Study Problems: A Nanobody on an Immunity Protein 35 Domain

A tryptophan on a helix gives this target site its character: a broad aromatic surface with an arginine and a threonine close by on the same helix. Beside it runs a strand of alternating character, and glycine-rich and acidic loops lie around the edge. The target is the immunity protein 35 domain-containing protein from Actinomadura, and the binder is a nanobody of 120 residues. The structures and the effects reported here are all computed by modelling, not measured, and whether any of these designs really binds is unknown.

Target sequence: MDRCAGPLRHDLQAHPLDRPEAWRRADAWYTRTTGGRPVLLSVESFDHGFIARPAIPPPEAPDHVLIIDRDTAALTLWPAYATDTLATQYGRYRRGEL
Starting nanobody sequence: QVQLQESGGGLVQAGGSLRLSCAASGSIFSFYAVGWYRQAPGKQRELVAHSIIGRTPYYADSVKGRFTISRDNAKNTVYLQMNSLKPEDTAVYYCNAFVRPGGPVAEEYWGQGTQVTVSS

Folding the sequences together gives this model.
């Protein structure tokens, strides 16, 4: 079920993600978070990766969205800011400014 | 910076029990989510247990009723209690956590792994 890689395997498998793979990784995260209940996700591309946002916030994680880095596949959880705010804040985060 | 270190692995006979620990050190403001994964030789890493803090944990079907994830916030430590162990549970076990080091963003961290070997 889960294709999570450890830190070393994550880096060794770091090809630039495309949207379908970002969706699969986000879906896996939300599925284990809800204990197997599917979560309908929208996945939006931006310069540094993908924002996965539940159409209906699940009660298990109601106030967060998932960002998947395009280059590293790293997962971070963010407050559910608007997409343009997330894109700007993620750029700052990547540069070590947050 | 946060570091995760597993301990408690070893050799145990089938039917036995082990408790794995995962100690988190560094600048930890709060845990958001914790988990345990395992990888047997020649196999892909698989989820064992996952918990958003404050929520009901999720367990892989192969370990339900036998394994329990828990934590001690005062010690910044995550546990996996493994009962009724089977040879099929033999693997390297990895701790995973999403941790807020000081802001609203939760970052993913992995431990180095601890070997569990269950003999028949």
């Amino acid at each position: 079920m889960d294709r999570c890689a450890g830190p070393l395997r994550h880096d060794l498998q770091a090809h630039p993600l495309d949207r379908p793979e970002a969706w699969r990784r986000a879906d896996a995260w939300y599925t284990r978070t809800t204990g197997g209940r599917p979560v309908l996700l929208s996945v939006e591309s931006f310069d540094h990766g993908f924002i996965a946002r539940p159409a209906i916030p699940p009660p298990e994680a109601p106030d967060h969205v998932l960002i998947i880095d395009r280059d590293t596949a790293a997962l971070t959880l963010w407050p559910a800011y608007a997409t343009d705010t997330l894109a700007t804040q993620y750029g700052r985060y990547r540069r070590g400014e947050l | 910076q946060v570091q995760l270190q597993e301990s408690g692995g070893g050799l145990v006979q089938a039917g036995g029990s082990l408790r794995l620990s995962c100690a988190a050190s560094g600048s930890i403001f709060s845990f958001y989510a914790v988990g345990w994964y395992r990888q047997a030789p020649g196999k892909q890493r698989e989820l064992v247990a996952h918990s958003i803090i404050g929520r009901t944990p999720y367990y892989a079907d192969s370990v339900k009723g036998r394994f329990t994830i828990s934590r001690d916030n005062a010690k910044n430590t995550v546990y996996l209690q493994m009962n009724s162990l089977k040879p099929e549970d033999t693997a390297v076990y990895y701790c995973n956590a999403f941790v807020r080091p000081g802001g609203p963003v939760a970052e993913e961290y992995w431990g180095q792994g601890t070997q569990v070997t269950v003999s028949s």

Numbering runs sequentially along each chain, so it does not follow antibody schemes. The tryptophan is target Trp29, its helix neighbours are Arg32 and Thr33, and the strand is Leu75 to Trp78. In the starting model, binder Tyr32 and Phe98 both lie against Trp29 and Leu77. Each mutant below is made from the parent, meaning the best design so far, and replaces it only if it is predicted to be better.

1. Problem: The parent is the starting nanobody. One mutant carries tryptophan in place of Tyr58, in CDR2, and proline in place of Arg100, in CDR3. Keep or toss, binding-wise?
Solution: Toss; binding is predicted to worsen by a large margin, and the parent stays. In the parent, Tyr58 rests on target Arg32 and Gly35, while Arg100 hydrogen-bonds to target His64. The mutant has no reliable modelled pose, so its new contacts cannot be read. Proline cannot make the side-chain hydrogen bond that arginine makes, which may contribute, but the pair does not show which mutation does the damage.

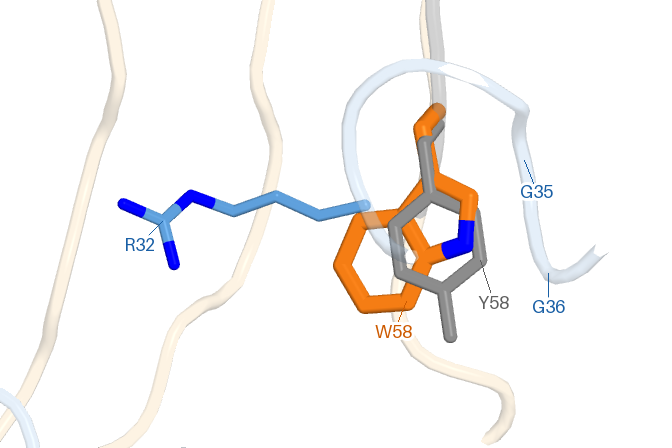
Tryptophan in place of Tyr58 (old side chain gray, new one orange, target residues blue), laid onto the parent's pose near target Arg32, Gly35 and Gly36. Throughout, dashed lines are the polar contacts of just the one model drawn; the description keeps to bonds found in a majority of the models.

2. Problem: Valine takes the place of Ile52, in CDR2, and phenylalanine the place of Ala106, in CDR3. Are these mutations harmful or helpful to the complex with the target?
Solution: Helpful, by prediction, and this mutant becomes the parent. Ile52 sits against target Trp29 and Thr33; the smaller Val52 only grazes Thr33 and Glu60. Ala106 touches Leu77 and shares a backbone-to-backbone hydrogen bond with it. Phe106 keeps both and adds contact with His64, although Arg100 loses its hydrogen bond to that histidine. The larger aromatic surface at 106 probably helps, but the two mutations are not separated.

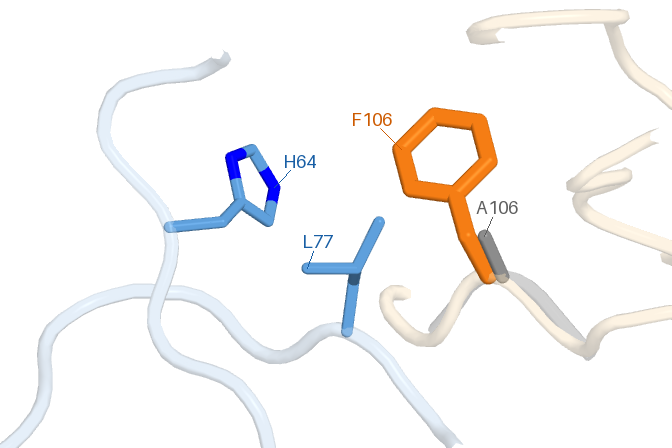
Phenylalanine in place of Ala106, with target His64 and Leu77.

3. Problem: Isoleucine replaces Phe31, in CDR1, and leucine replaces Phe98, in CDR3. Is the pair deleterious to binding of the target?
Solution: Yes, deleterious in the model, so the parent stays. Phe31 has no steady contact with the target, and neither does Ile31. Phe98 is different: it lies against target Trp29, Leu75 and Leu77, whereas Leu98 only skims Trp29 and Leu77. The binder also shifts, and His50 loses its contact with Thr33. Leucine lacks an aromatic ring to set against Trp29, a likely part of the loss, though the mutations came together.

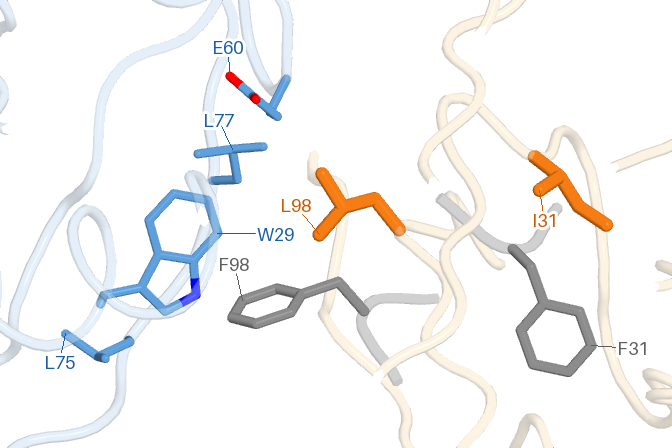
Leucine in place of Phe98 and isoleucine in place of Phe31, with target Trp29, Glu60, Leu75 and Leu77.

4. Problem: This mutant has a single mutation, tryptophan in place of Phe106, in CDR3. Keep or toss?
Solution: Toss; predicted binding worsens, and Phe106 remains in the parent. Trp106 keeps the backbone-to-backbone hydrogen bond with target Leu77 and the contact with its side chain, but loses His64. Elsewhere, Arg55 gains a salt bridge with target Glu60, which does not make up the difference. Tryptophan is bulkier than phenylalanine and may simply fit less well beside His64.

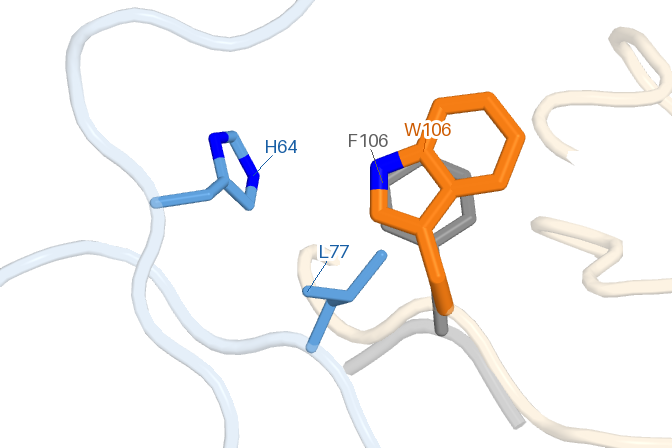
Tryptophan in place of Phe106, with target His64 and Leu77.

5. Problem: Phenylalanine stands in place of Arg55, in CDR2, and leucine in place of Phe98, in CDR3. Harmful or helpful?
Solution: Harmful, with a large predicted loss; the parent is unchanged. The parent's Arg55 side chain hydrogen-bonds to the backbone of target Pro59 and lies along Pro59 and Glu60. Phe98 covers Trp29, Leu75 and Leu77. The mutant gives no pose firm enough to interpret. Phenylalanine has no positive charge to offer the acidic Glu60, a plausible handicap, but the leucine may be equally to blame.

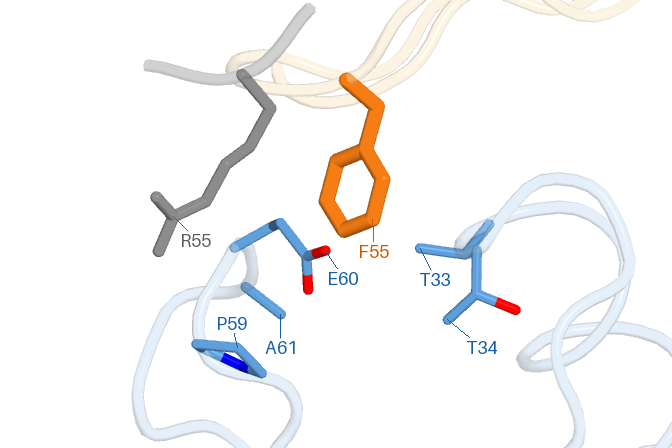
Phenylalanine in place of Arg55, with target Thr33, Thr34, Pro59, Glu60 and Ala61.

6. Problem: Two CDR3 residues change: tyrosine in place of Phe98 and serine in place of Val105. Is this deleterious to binding?
Solution: Yes, strongly so by prediction, and the parent holds. Phe98 sits on target Trp29, Leu75 and Leu77, and Val105 on Thr76, Trp78 and Tyr93. No trustworthy pose emerges for the mutant. Both mutations add a hydroxyl group where the parent has a purely nonpolar side chain, which probably suits these largely hydrophobic surroundings poorly. How the loss divides between them is unknown.

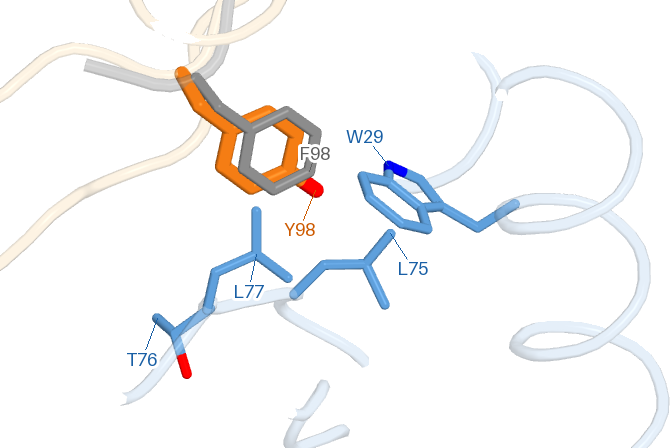
Tyrosine in place of Phe98, laid onto the parent's pose near target Trp29, Leu75, Thr76 and Leu77.

7. Problem: Valine replaces Glu107, near the end of CDR3, and nothing else changes. Keep or toss, binding-wise?
Solution: Toss; the model expects weaker binding, and the parent keeps its glutamate. Glu107 both hydrogen-bonds to target Tyr93 and lies against it. Val107 retains only the second of these contacts. A valine side chain cannot form a hydrogen bond, so the loss of that bond to Tyr93 is a reasonable explanation.

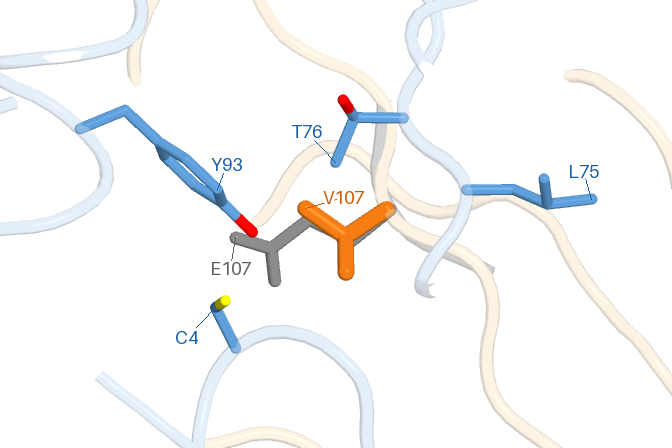
Valine in place of Glu107, with target Cys4, Leu75, Thr76 and Tyr93.

8. Problem: Tyrosine takes the place of Val52, in CDR2, and lysine the place of Glu107, in CDR3. Is the double mutant harmful or helpful to the complex?
Solution: Harmful, and by a wide predicted margin; the parent stays. Val52 makes only light contact with target Thr33 and Glu60, while Glu107 hydrogen-bonds to Tyr93 and rests on it. The mutant's pose is too uncertain to say what replaces these contacts. Lysine reverses the charge at 107, which may matter, but the much larger side chain at 52 could also contribute.

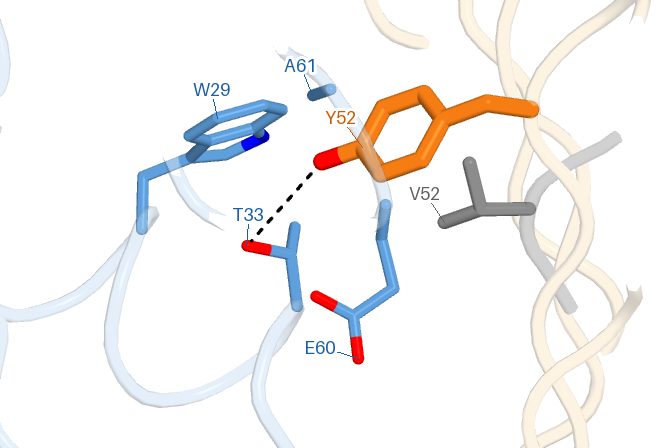
Tyrosine in place of Val52, with target Trp29, Thr33, Glu60 and Ala61.

9. Problem: Glutamine goes in place of Glu107, a change that keeps the side chain's size almost the same but removes its negative charge. Is it deleterious?
Solution: Yes, deleterious by prediction, and the parent keeps Glu107. Yet the listed contacts survive: Gln107 still hydrogen-bonds to target Tyr93 and still lies against it, and Tyr32 even gains contact with Trp29. The contacts therefore do not explain the result. Loss of the negative charge is the obvious chemical difference and may be the reason.

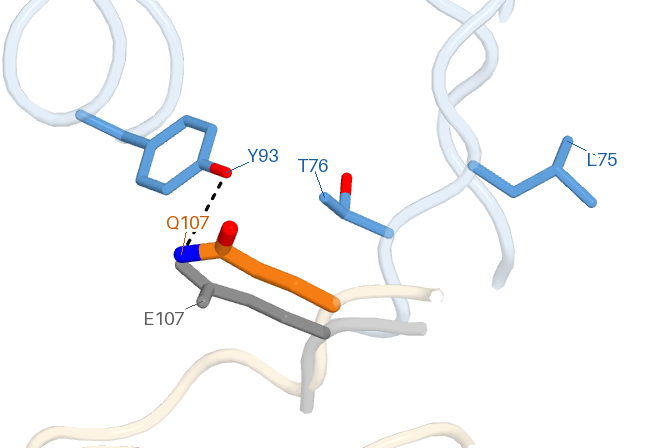
Glutamine in place of Glu107, with target Leu75, Thr76 and Tyr93.

10. Problem: Serine replaces Phe29, in CDR1. This is the binder's residue 29, not the target's tryptophan. Keep or toss?
Solution: Keep; predicted binding improves, and the mutant becomes the parent. Neither Phe29 nor Ser29 has a steady contact with the target, so the interface does not explain the gain. An indirect effect within the nanobody is possible, but nothing in the contacts demonstrates one.

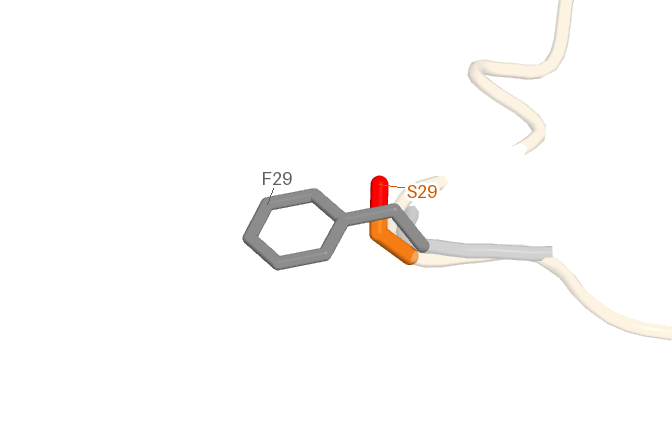
Serine in place of Phe29, with no target residue close enough to be drawn.

11. Problem: Alanine stands in place of Phe106 and glutamine in place of Glu108, both in CDR3. Harmful or helpful to the complex with the target?
Solution: Harmful, the model predicts, and the parent is retained. Phe106 touches target His64 and Leu77; Ala106 keeps Leu77, including the backbone-to-backbone hydrogen bond, but gives up His64. Glu108 sits against Leu75, while Gln108 has only faint contact with His10 and Leu75. Tyr58 gains contact with Arg32. Alanine's small side chain offers less surface, a likely contributor, but the change at 108 is not ruled out.

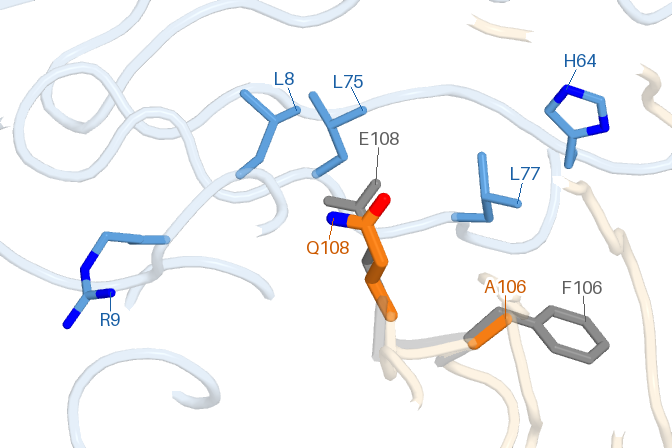
Alanine in place of Phe106 and glutamine in place of Glu108, with target Leu8, Arg9, His64, Leu75 and Leu77.

12. Problem: Glutamine replaces Tyr58, in CDR2, as the only mutation. Is it deleterious to binding of the target?
Solution: No, it is neutral: predicted binding is about the same, and the parent is kept. Tyr58 lies on target Gly35 and Gly36, and Gln58 lies on Thr34 and Gly35 instead. One modest contact patch gives way to another, which fits the unchanged result. An aromatic ring seems unnecessary here.

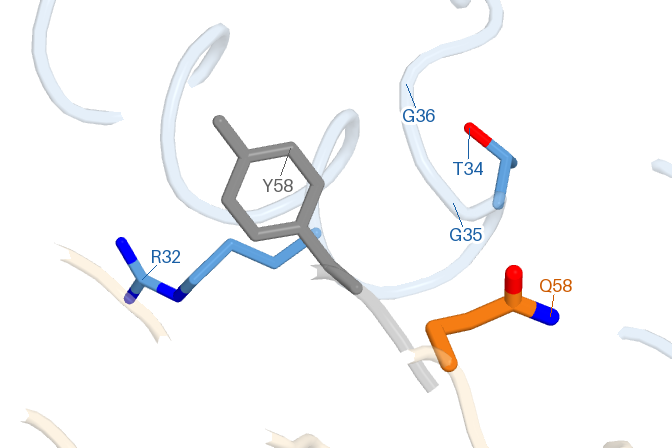
Glutamine in place of Tyr58, with target Arg32, Thr34, Gly35 and Gly36.

13. Problem: Arginine takes the place of Pro57, in CDR2, and glutamate the place of Phe98, in CDR3. Keep or toss, binding-wise?
Solution: Toss; binding is predicted to be far worse, and the parent stays. Position 57 has no steady target contact before or after. Glu98 gains a hydrogen bond to target Trp29 and a salt bridge with Arg32, but loses the parent's contacts with Leu75 and Leu77. The binder also shifts: Tyr32 leaves His64 for Glu60 and Ala61, Thr56 reaches Glu60, and Tyr58 leaves Gly36. A charged side chain is probably a poor match for the leucines, even with new polar contacts, though the arginine's share is unknown.

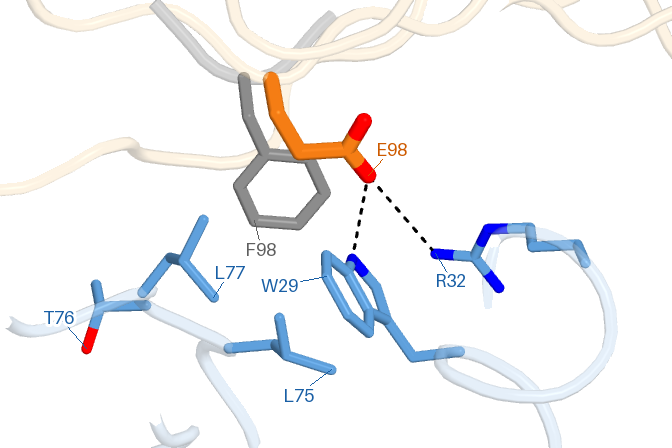
Glutamate in place of Phe98, with target Trp29, Arg32, Leu75, Thr76 and Leu77.

14. Problem: Glycine replaces Tyr32, in CDR1, and methionine replaces Val105, in CDR3. Are these mutations harmful or helpful?
Solution: Harmful, according to the prediction; the parent does not change. Tyr32 covers target Trp29, His64 and Leu77, and Gly32 has no steady contact at all. Met105 keeps Trp78 and Tyr93 but loses Thr76. The pose moves, with Pro104 gaining Trp78 and Tyr58 losing Gly36. Glycine has no side chain to replace the tyrosine ring, which probably costs something, but the methionine may share in the loss.

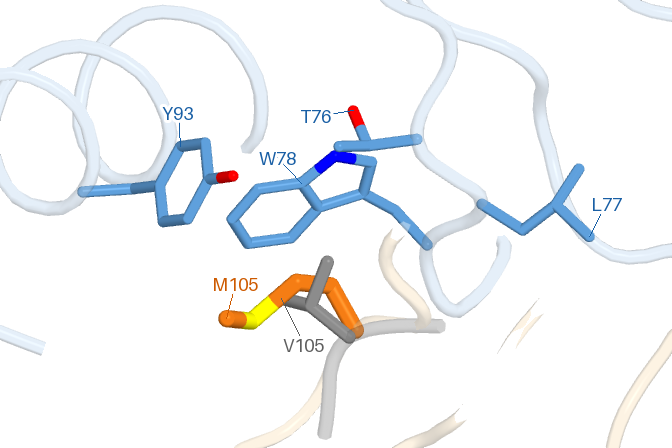
Methionine in place of Val105, with target Thr76, Leu77, Trp78 and Tyr93.

15. Problem: Lysine stands in place of Tyr32, in CDR1, and leucine in place of Tyr58, in CDR2. Is the pair deleterious to binding?
Solution: Yes, deleterious in the model, so both tyrosines stay in the parent. Tyr32 lies on target Trp29, His64 and Leu77; Lys32 loses the tryptophan and only brushes the other two. Leu58 keeps Gly35 but not Gly36. Lysine's flexible, charged chain is likely a weak substitute for an aromatic ring beside Trp29, although the pair leaves the blame undivided.

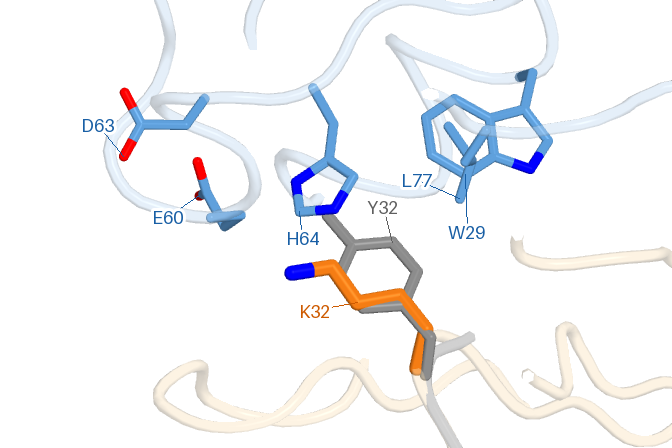
Lysine in place of Tyr32, with target Trp29, Glu60, Asp63, His64 and Leu77.

16. Problem: Isoleucine replaces Phe31, in CDR1, and glutamine replaces Pro104, in CDR3. Keep or toss?
Solution: Keep; binding is predicted to improve, and this mutant becomes the parent. Position 31 has no steady target contact with either residue. Pro104 rests on target Pro79; Gln104 does the same and adds a hydrogen bond to Tyr81. Glutamine's polar side chain can make a bond that proline's cannot, a likely source of the gain, but a contribution from Ile31 cannot be excluded.

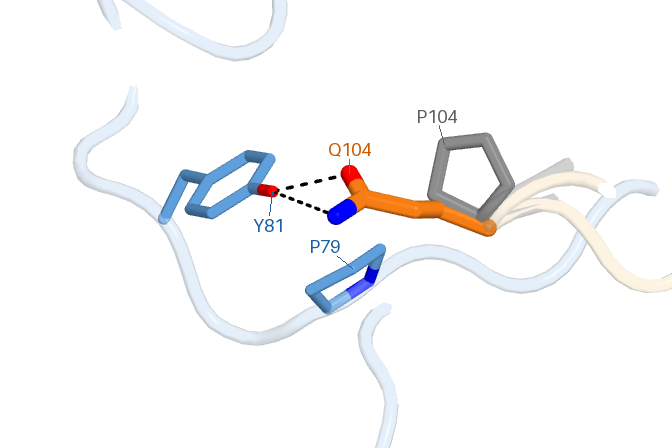
Glutamine in place of Pro104, with target Pro79 and Tyr81.

17. Problem: Asparagine takes the place of Arg55 and glutamine the place of Tyr58, both in CDR2. Is this harmful or helpful to the complex with the target?
Solution: Harmful, by prediction, and the parent stays. Arg55 now hydrogen-bonds to target Thr33 and forms a salt bridge with Asp63; Asn55 has neither and lies against Glu60. Gln58 keeps Gly35 but not Gly36. Tyr32 loses His64 and gains a hydrogen bond to the backbone of Glu60, while Ala33 and His50 both lose Trp29. Glutamine at 58 was neutral alone in an earlier parent, so the lost positive charge at 55 is the likelier cause, though not a proven one.

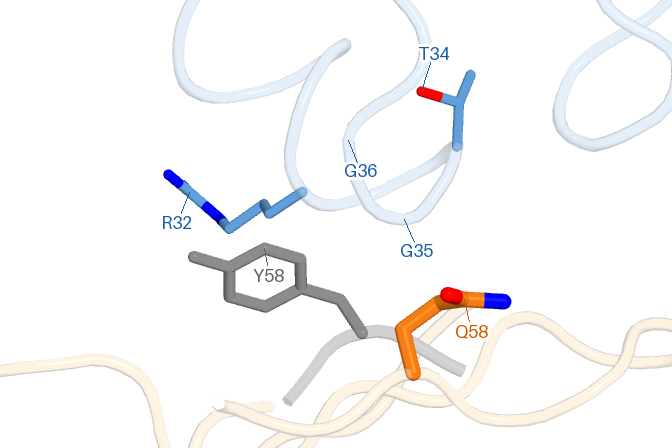
Glutamine in place of Tyr58, with target Arg32, Thr34, Gly35 and Gly36.

The best design overall is the parent left standing, formed in problem 16. It differs from the starting nanobody by Ser29, Ile31, Val52, Gln104 and Phe106, and is predicted to bind far better.

Final nanobody sequence: QVQLQESGGGLVQAGGSLRLSCAASGSISSIYAVGWYRQAPGKQRELVAHSVIGRTPYYADSVKGRFTISRDNAKNTVYLQMNSLKPEDTAVYYCNAFVRPGGQVFEEYWGQGTQVTVSS

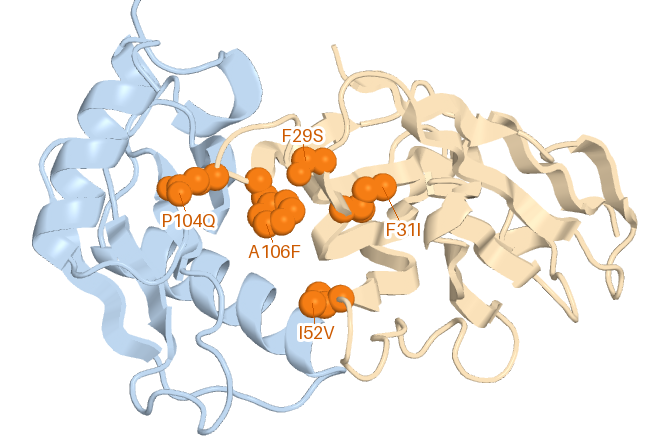
The whole final complex, with the target pale blue, the binder pale orange, and the side chains that differ from the start shown as orange spheres.

What does this target want from a binder? The predictions favor aromatic side chains around target Trp29 and Leu77. Binder Phe98 is the clearest case: leucine, tyrosine and glutamate there all belong to losing mutants, though always with a second mutation. Tyr32 plays a similar part, and glycine and lysine fare poorly there with the same caveat. At 106, phenylalanine looks best: tryptophan alone is worse, and alanine loses in a pair.

Along the strand and its edge, a compact nonpolar residue such as Val105 suits Thr76, Trp78 and Tyr93; serine and methionine appear only in losing pairs. Glu107 should stay, since valine and glutamine are each worse alone, and a hydrogen bond to Tyr93 is evidently not enough by itself. A polar residue that can reach Tyr81, such as Gln104, looks useful. Near acidic Glu60 and Asp63, a positive charge at 55 is the safer choice.

Position 58 is more tolerant, accepting glutamine without a predicted cost, though tryptophan and leucine there have been seen only in losing pairs. Ser29 is a reminder that a residue without target contacts can still matter. The main things to avoid are polar or charged replacements for Phe98, loss of the ring at 32, and removal of the negative charge at 107.